The target is a PIN domain-containing protein from a Verrucomicrobiales bacterium.

Target sequence: MKTAIDSSVLWCLIKRQPGFESWQQVLWRAGQDGELVVCPIVFAEISPAFTSANHTLQNLLKIGVRYEQLEPTSAYLAGEIHTAYRQAGGPRTNILPDFLIAAHARRQADRLAAVDRGYLRHFFPDLPVLAP

Starting nanobody (VHH), numbered sequentially along the chain: QVQLQESGGGLVQAGGSLRLSCAAAGRTSSLYSMGWFRQAPGKEREFVGTMFLDNGSTYYADSVKGRFIISRDNAKNTVYLQMNSLKPEDTAVYYCAADTTLLGSRRGLKYWGQGTQVTVSS

Predicted structure:
Amino acid sequence: MKTAIDSSVLWCLIKRQPGFESWQQVLWRAGQDGELVVCPIVFAEISPAFTSANHTLQNLLKIGVRYEQLEPTSAYLAGEIHTAYRQAGGPRTNILPDFLIAAHARRQADRLAAVDRGYLRHFFPDLPVLAP
Amino acid sequence: QVQLQESGGGLVQAGGSLRLSCAAAGRTSSLYSMGWFRQAPGKEREFVGTMFLDNGSTYYADSVKGRFIISRDNAKNTVYLQMNSLKPEDTAVYYCAADTTLLGSRRGLKYWGQGTQVTVSS
């Protein structure tokens, strides 16, 4: 089984925010049964914690997470969902990164480890979400 | 490289207790977790429990939660599995395992002990 990881979950682990132990347990189990991956958008969003691309990649490997490129079909799905969001009256325009992350997980993984947010239930109802 | 050695297996009556030990030797500073798996005859290996070495927190399979307790002795690089209220279903070879990645990857470096038999008679 392949699990894509959202930026907020990685930040929780890196910063040791309240509840990080529960995320560690859930993701440790996921890593026993399959791959843990991040898409380019998540990689970019966690880059402030590191000093270079290679430094970021090496730290992801030490925590057991693989970098995965975004396929065009995933990017296209994000664009389609973003269009539907705009047509439904979605006033917040800085949501496309979230749609790219979810579309990558929907097309290129089996589930997304993320804090459950309303946009996932509305726009990606078929995407399984892993949480503690 | 890390070597793991289990000890403490044996025969015990149902309802009884047994304590397993796993001593780690070698480059033990590279380890993020140490824990236990078990395999009964004709079954796949299953997770029992683990301890995250950086914070001491523990995580257990539902089937053993409340009955099994993982502890450690940092001075001896040793992790223990205290098994209480044992059932015939707990009969298996118990393996110590250690992970070198924070989130435990099947693809990452994982070390295994040779196993120790636990038999619970009715």

All structures and changes in binding described here are computed predictions, and none has been measured.

The first candidate carries S33L in CDR1 and, as a variant of the starting parent, is predicted to be a far weaker binder. The binder's Ser33 forms a hydrogen bond with target Trp28, whereas the leucine variant cannot be placed on the target with confidence. Leucine lacks the hydroxyl and may be too bulky for the space beside the indole ring. The mutation is discarded.

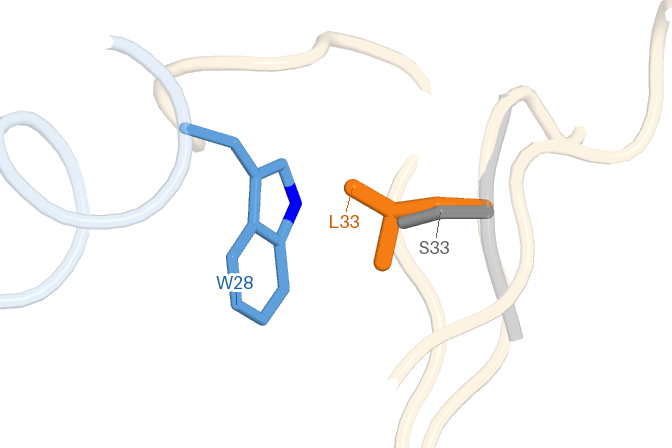
S33L near target Trp28, overlaid on the parent's pose, with the old side chain in gray, the new one in orange and target residues in blue. These views use one predicted model apiece and draw its polar contacts as dashes; some don't hold up in repeat predictions, and the text doesn't count them.

For D99N, in CDR3, the predicted effect on binding is essentially null. The binder's Asp99 hydrogen-bonds to target Trp28, while Asn99 only grazes target Gln32. Elsewhere, binder Leu102 gains a backbone hydrogen bond with target Ile63, and binder Lys110 loses its hydrogen bond to Gln32. These changes may offset one another, and the charge at position 99 appears dispensable. The parent is retained.

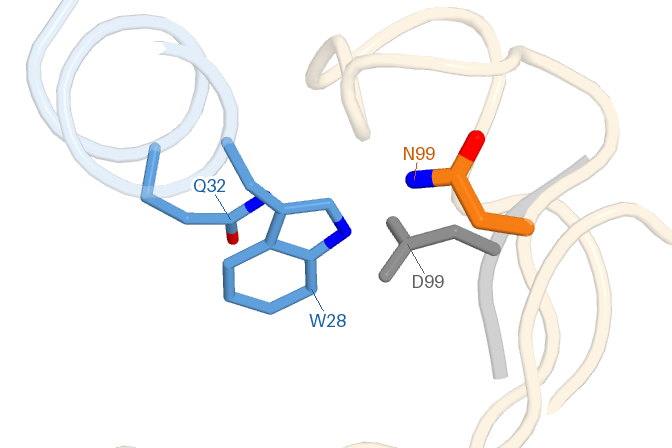
D99N with target Trp28 and Gln32.

With Y59K in CDR2 and S105R in CDR3, the binder's hold on the target is expected to loosen greatly. Tyr59 of the parent lies against target Gln25, Trp28 and Arg29 and hydrogen-bonds to the arginine, while Ser105 only brushes target Gly31, Gln32 and Gly64. The candidate has no reliable modelled complex. Lysine would replace an aromatic surface with a positive charge near Arg29, and arginine could crowd position 105, but the two effects cannot be separated. Neither mutation is kept.

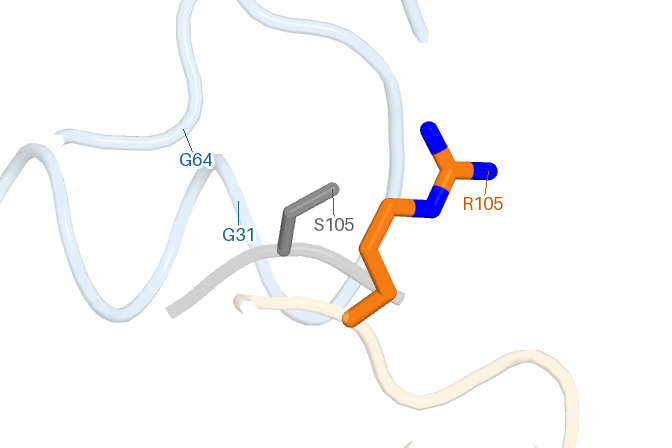
S105R near target Gly31 and Gly64, overlaid on the parent's pose.

The R106A variant shows much poorer predicted binding. In CDR3, Arg106 makes a backbone-to-backbone hydrogen bond with target Gly31 and rests against target Gln32 and Asp33. With alanine, the binding mode becomes uncertain. Since alanine could still form the backbone bond, the loss more likely reflects the long side chain, through its contacts or its influence on the loop's shape. Arg106 stays.

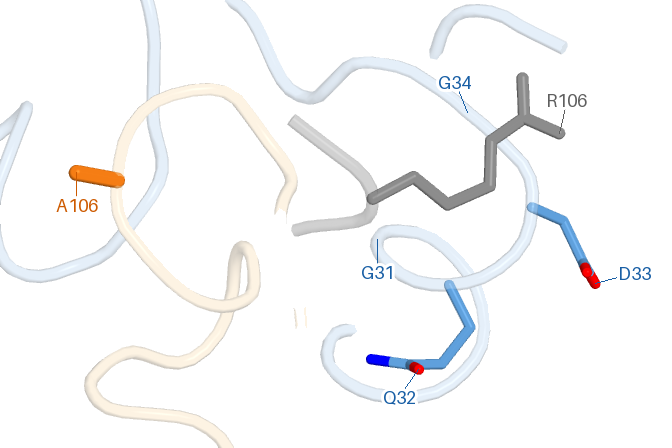
R106A near target Gly31, Gln32, Asp33 and Gly34, overlaid on the parent's pose.

The sequence containing D54E, in CDR2, is predicted to bind the target far more tightly. Both aspartate and glutamate form a salt bridge with Arg16, in a target loop, so the differences lie nearby. Binder Asn55 now hydrogen-bonds to target Glu21, and binder Leu102 gains contact with target Leu13 and Phe20. The extra methylene plausibly preserves the ion pair while letting the binder settle closer to these hydrophobic residues. This candidate becomes the parent.

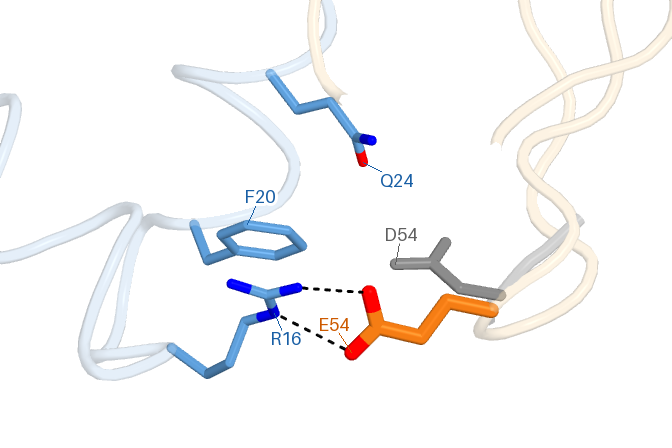
D54E with target Arg16, Phe20 and Gln24.

According to the structural model, N55Y in CDR2 together with D99S in CDR3 increases binding. Binder Asn55 gives up its hydrogen bond to target Glu21, and Tyr55 instead lies against Phe20 and Glu21 on the target helix. Asp99, which only skims target Trp28 in this parent, becomes a serine with no persistent contact. The broad aromatic surface is an appealing explanation, although neither mutation is tested alone. Both are carried forward in the new parent.

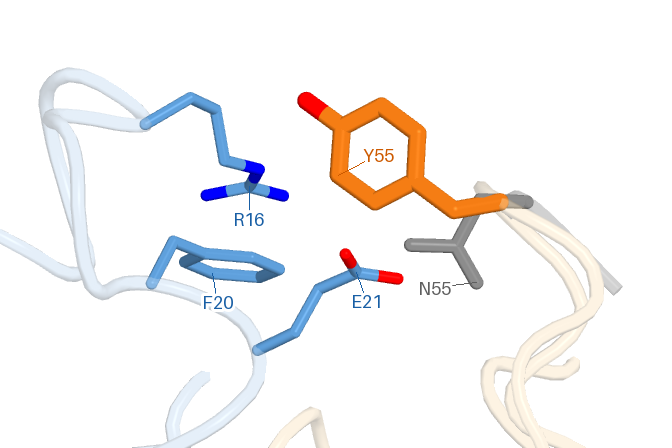
N55Y with target Arg16, Phe20 and Glu21.

As a variant of this parent, the candidate with S33P and S105A is predicted to be a much weaker binder. The binder's Ser33 is in marginal contact with target Trp28, its Ser105 sits against target Gly64, and replacing both leaves no dependable arrangement of the complex. Proline may distort CDR1, and alanine removes a hydroxyl that could help organize CDR3. These modest contacts do not by themselves explain so large a loss. Both serines are retained.

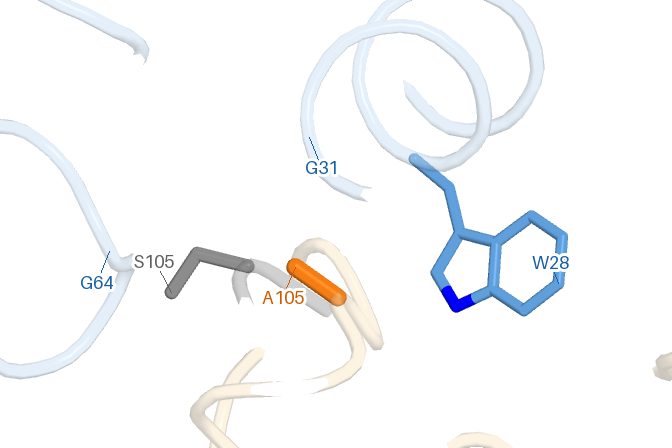
S105A with target Trp28, Gly31 and Gly64.

For L102F combined with L103I, both in CDR3, the computed effect on binding is strongly unfavorable. The binder's Leu102 nestles against target Leu13, Phe20 and Ile63, and its backbone hydrogen-bonds to target Gln24, Lys62 and Ile63. Leu103 meets target Leu13, Gln24, Leu27, Leu36 and Ile63, also pairing with the Ile63 backbone. The candidate cannot be positioned reliably. Both replacements are hydrophobic, which suggests that shape matters here, whether through the larger ring or the branch nearer the backbone. The parent is unchanged.

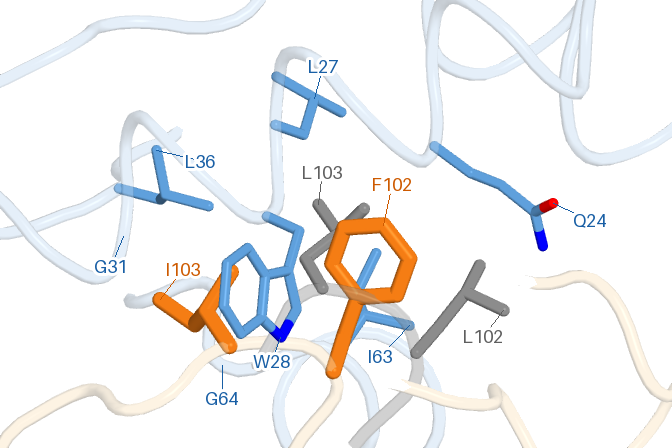
L102F and L103I with target Gln24, Leu27, Trp28, Gly31, Leu36, Ile63 and Gly64.

When L102A and L109D are present in CDR3, the binder's hold is expected to loosen sharply. Alanine would remove most of the side chain that binder Leu102 sets against target Leu13, Phe20 and Ile63. Binder Leu109 has only glancing contact with target Trp28 and Gln32, but a charge there could disturb the fold of the loop. No trustworthy complex emerges, and either change could be responsible. Both are dropped.

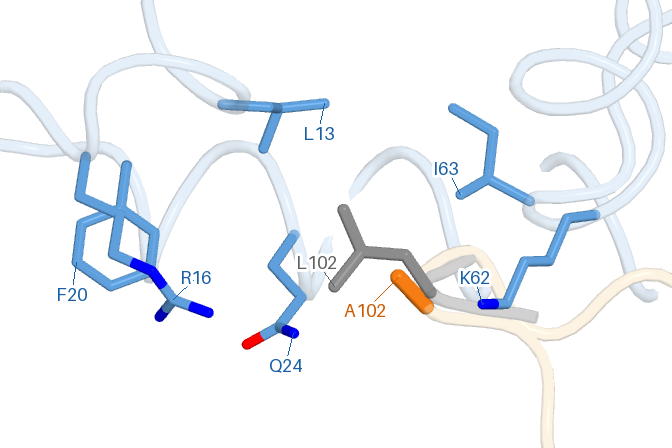
L102A with target Leu13, Arg16, Phe20, Gln24, Lys62 and Ile63.

The variant with Y55G and T101P shows far poorer predicted binding. In the parent, Tyr55 covers target Phe20 and Glu21, and Thr101 in CDR3 leans on target Lys62 and Gly64. The candidate's placement is uncertain. Glycine removes the aromatic surface entirely, while proline restricts the backbone just ahead of the hydrogen bonds made by binder Leu102 and Leu103, so both may contribute. The parent stands.

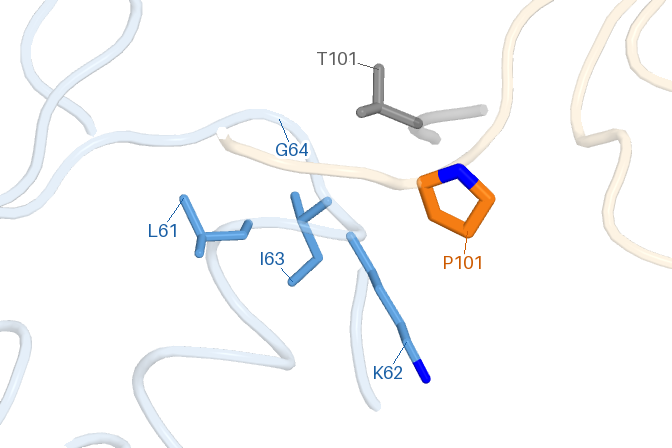
T101P near target Leu61, Lys62, Ile63 and Gly64, overlaid on the parent's pose.

The sequence containing E54D and L103Y is predicted to bind much more loosely. Binder Asp54 loses the salt bridge that Glu54 makes with target Arg16 and only grazes target Gln24. Tyr103 still meets target Leu13, Gln24, Leu27 and Ile63, but loses Leu36 and the backbone bond with Ile63. Binder Leu102 also leaves target Leu13 and Phe20, and binder Phe52 leaves target Gln25. New contacts from binder Tyr32 to target Lys62 and from binder Tyr55 to Arg16 evidently do not compensate. The result agrees with the earlier preference for glutamate, though the tyrosine may add its own penalty. Neither mutation is kept.

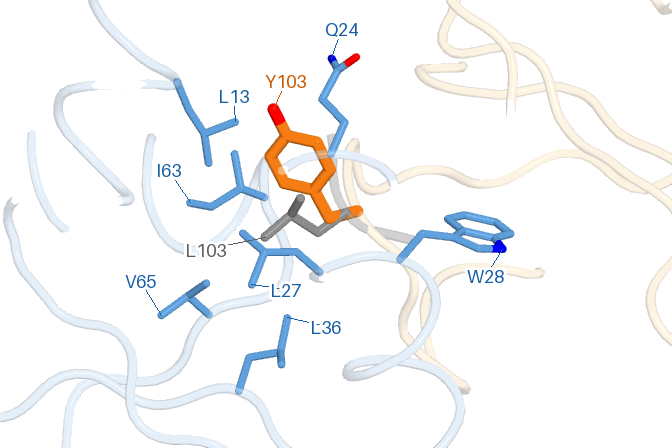
L103Y with target Leu13, Gln24, Leu27, Trp28, Leu36, Ile63 and Val65.

According to the model, K110R leaves binding essentially unaffected. In this background neither lysine nor arginine at this CDR3 position stays in contact with the target, so exchanging one long, positively charged side chain for another presumably changes little at the interface. The parent keeps Lys110.

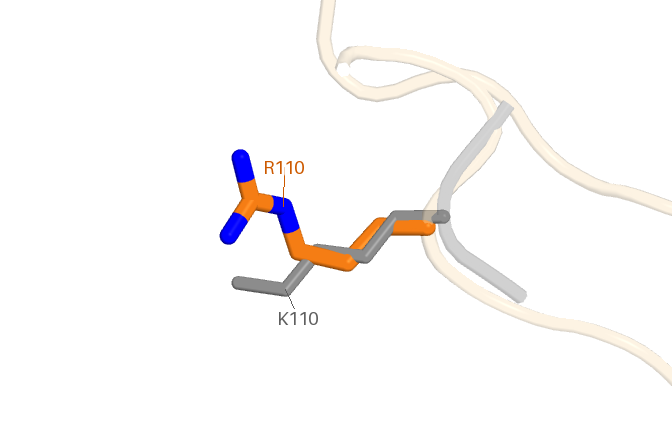
K110R, with no target residue close enough to be drawn.

As a variant of the parent, T101S is predicted to be a weaker binder. The binder's Thr101 touches both Lys62 and Gly64 of the target, while Ser101 keeps only Lys62. Serine retains the hydroxyl but lacks the methyl group, which probably fills space where the target helix gives way to a loop. Threonine is retained.

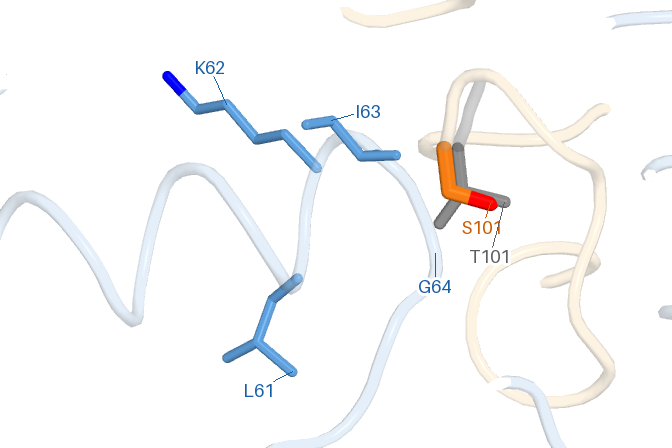
T101S with target Leu61, Lys62, Ile63 and Gly64.

For F52Y together with T101L, the predicted effect on binding is markedly unfavorable. Phe52, in CDR2, lies across target Gln24, Gln25 and Trp28, and binder Thr101 adjoins target Lys62 and Gly64. With both replaced, the model finds no convincing way to seat the binder. An added hydroxyl might be hard to accommodate against the helix, or leucine might overfill the threonine site. The two explanations remain unresolved, and the candidate is set aside.

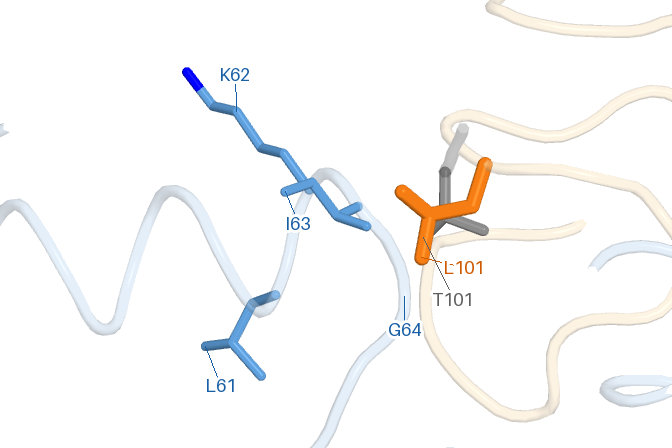
T101L near target Leu61, Lys62, Ile63 and Gly64, overlaid on the parent's pose.

With G104M and R107G in CDR3, the binder's hold is expected to tighten. Binder Gly104 offers only a backbone hydrogen bond to target Gln32, whereas Met104 trades this for a side chain lying along target Trp28, Gly31 and Gln32. Neither arginine nor glycine at position 107 makes lasting contact. Binder Phe47 gains contact with Gln32 and the binder's Thr58 backbone bonds to target Gln25, although binder Leu103 loses target Leu13. Methionine plausibly fills unused space along the helix, but an indirect contribution from Gly107 cannot be excluded. The double mutant becomes the parent.

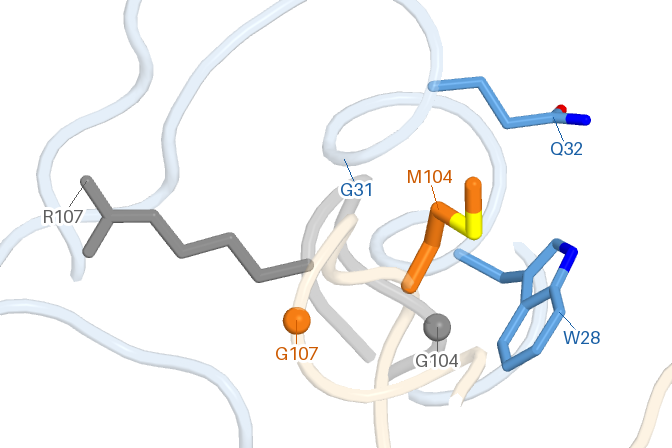
G104M and R107G with target Trp28, Gly31 and Gln32.

The L102M variant shows much poorer predicted binding. In the new parent, Leu102 still sits against target Leu13, Phe20 and Ile63, with backbone hydrogen bonds to target Gln24 and Lys62. Methionine yields no well-defined complex. It is similarly hydrophobic but longer, unbranched and more flexible, so it may fail to reproduce leucine's compact fit. The mutation is discarded.

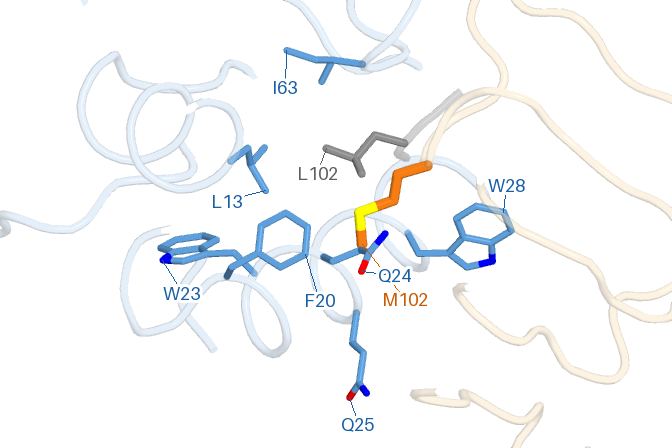
L102M near target Leu13, Phe20, Trp23, Gln24, Gln25, Trp28 and Ile63, overlaid on the parent's pose.

The sequence containing L102F alone is predicted to bind far more loosely. The contacts of binder Leu102 with target Leu13, Phe20 and Ile63 give way to an uncertain placement. A rigid ring probably fits poorly here and may displace the neighboring backbone bonds. This mutation could therefore suffice to explain the earlier loss with L102F and L103I, leaving the effect of isoleucine unknown. Leu102 is retained.

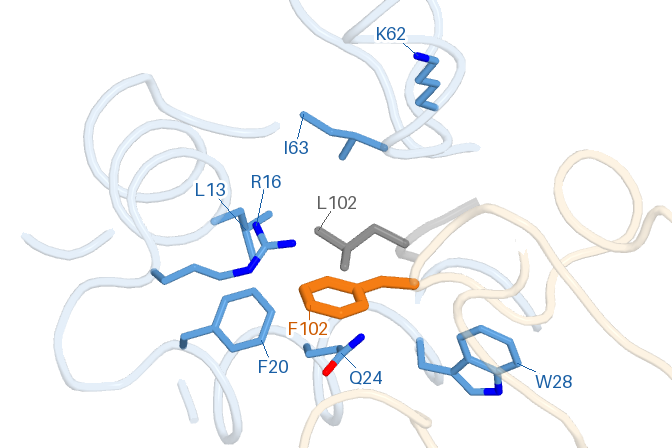
L102F near target Leu13, Arg16, Phe20, Gln24, Trp28, Lys62 and Ile63, overlaid on the parent's pose.

The best design overall carries D54E, N55Y, D99S, G104M and R107G. Its interface is modelled with confidence, and it is predicted to bind far better than the starting nanobody.

Final sequence: QVQLQESGGGLVQAGGSLRLSCAAAGRTSSLYSMGWFRQAPGKEREFVGTMFLEYGSTYYADSVKGRFIISRDNAKNTVYLQMNSLKPEDTAVYYCAASTTLLMSRGGLKYWGQGTQVTVSS

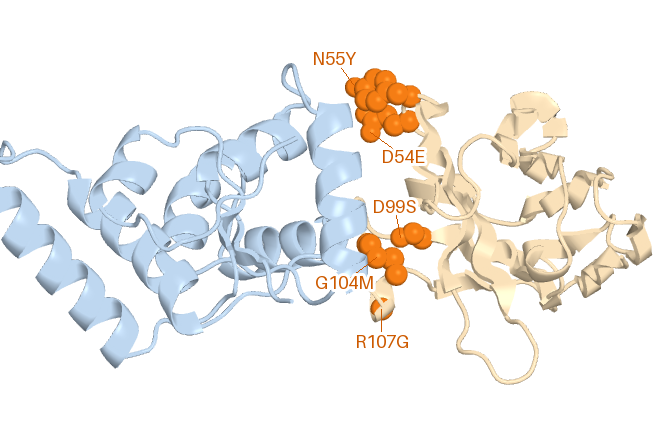
The final complex, with the target in pale blue, the binder in pale orange and side chains that differ from the start as orange spheres.

The predictions favor a binder that surrounds target Trp28 and fits closely into the adjacent hydrophobic patch. Around the tryptophan, the binder supplies aromatic rings at positions 47, 52 and 59, small side chains at 33, 50 and 99, and methionine at 104. In the patch, leucine is favored at 102 against target Leu13, Phe20 and Ile63, accompanied by Leu103 against target Leu27, Leu36 and Ile63. Their backbones pair with target Lys62 and Ile63, with binder Thr101 alongside. Target Arg16 is best served by glutamate at 54, and tyrosine at 55 covers target Phe20 and Glu21. Support for Tyr55 and Met104 comes only from paired mutations.

The predictions argue against leucine at binder position 33, shortening Thr101 to serine or Glu54 to aspartate, and replacing Leu102 with methionine or phenylalanine. Truncating Arg106 is also disfavored, although that is tested only in the starting design. Changes at binder positions 52, 59, 103 and 105 fare poorly in combination and merit caution, while 99, 107 and 110 appear more tolerant. Across the core of this interface, the model favors a matching side-chain shape over hydrophobicity alone.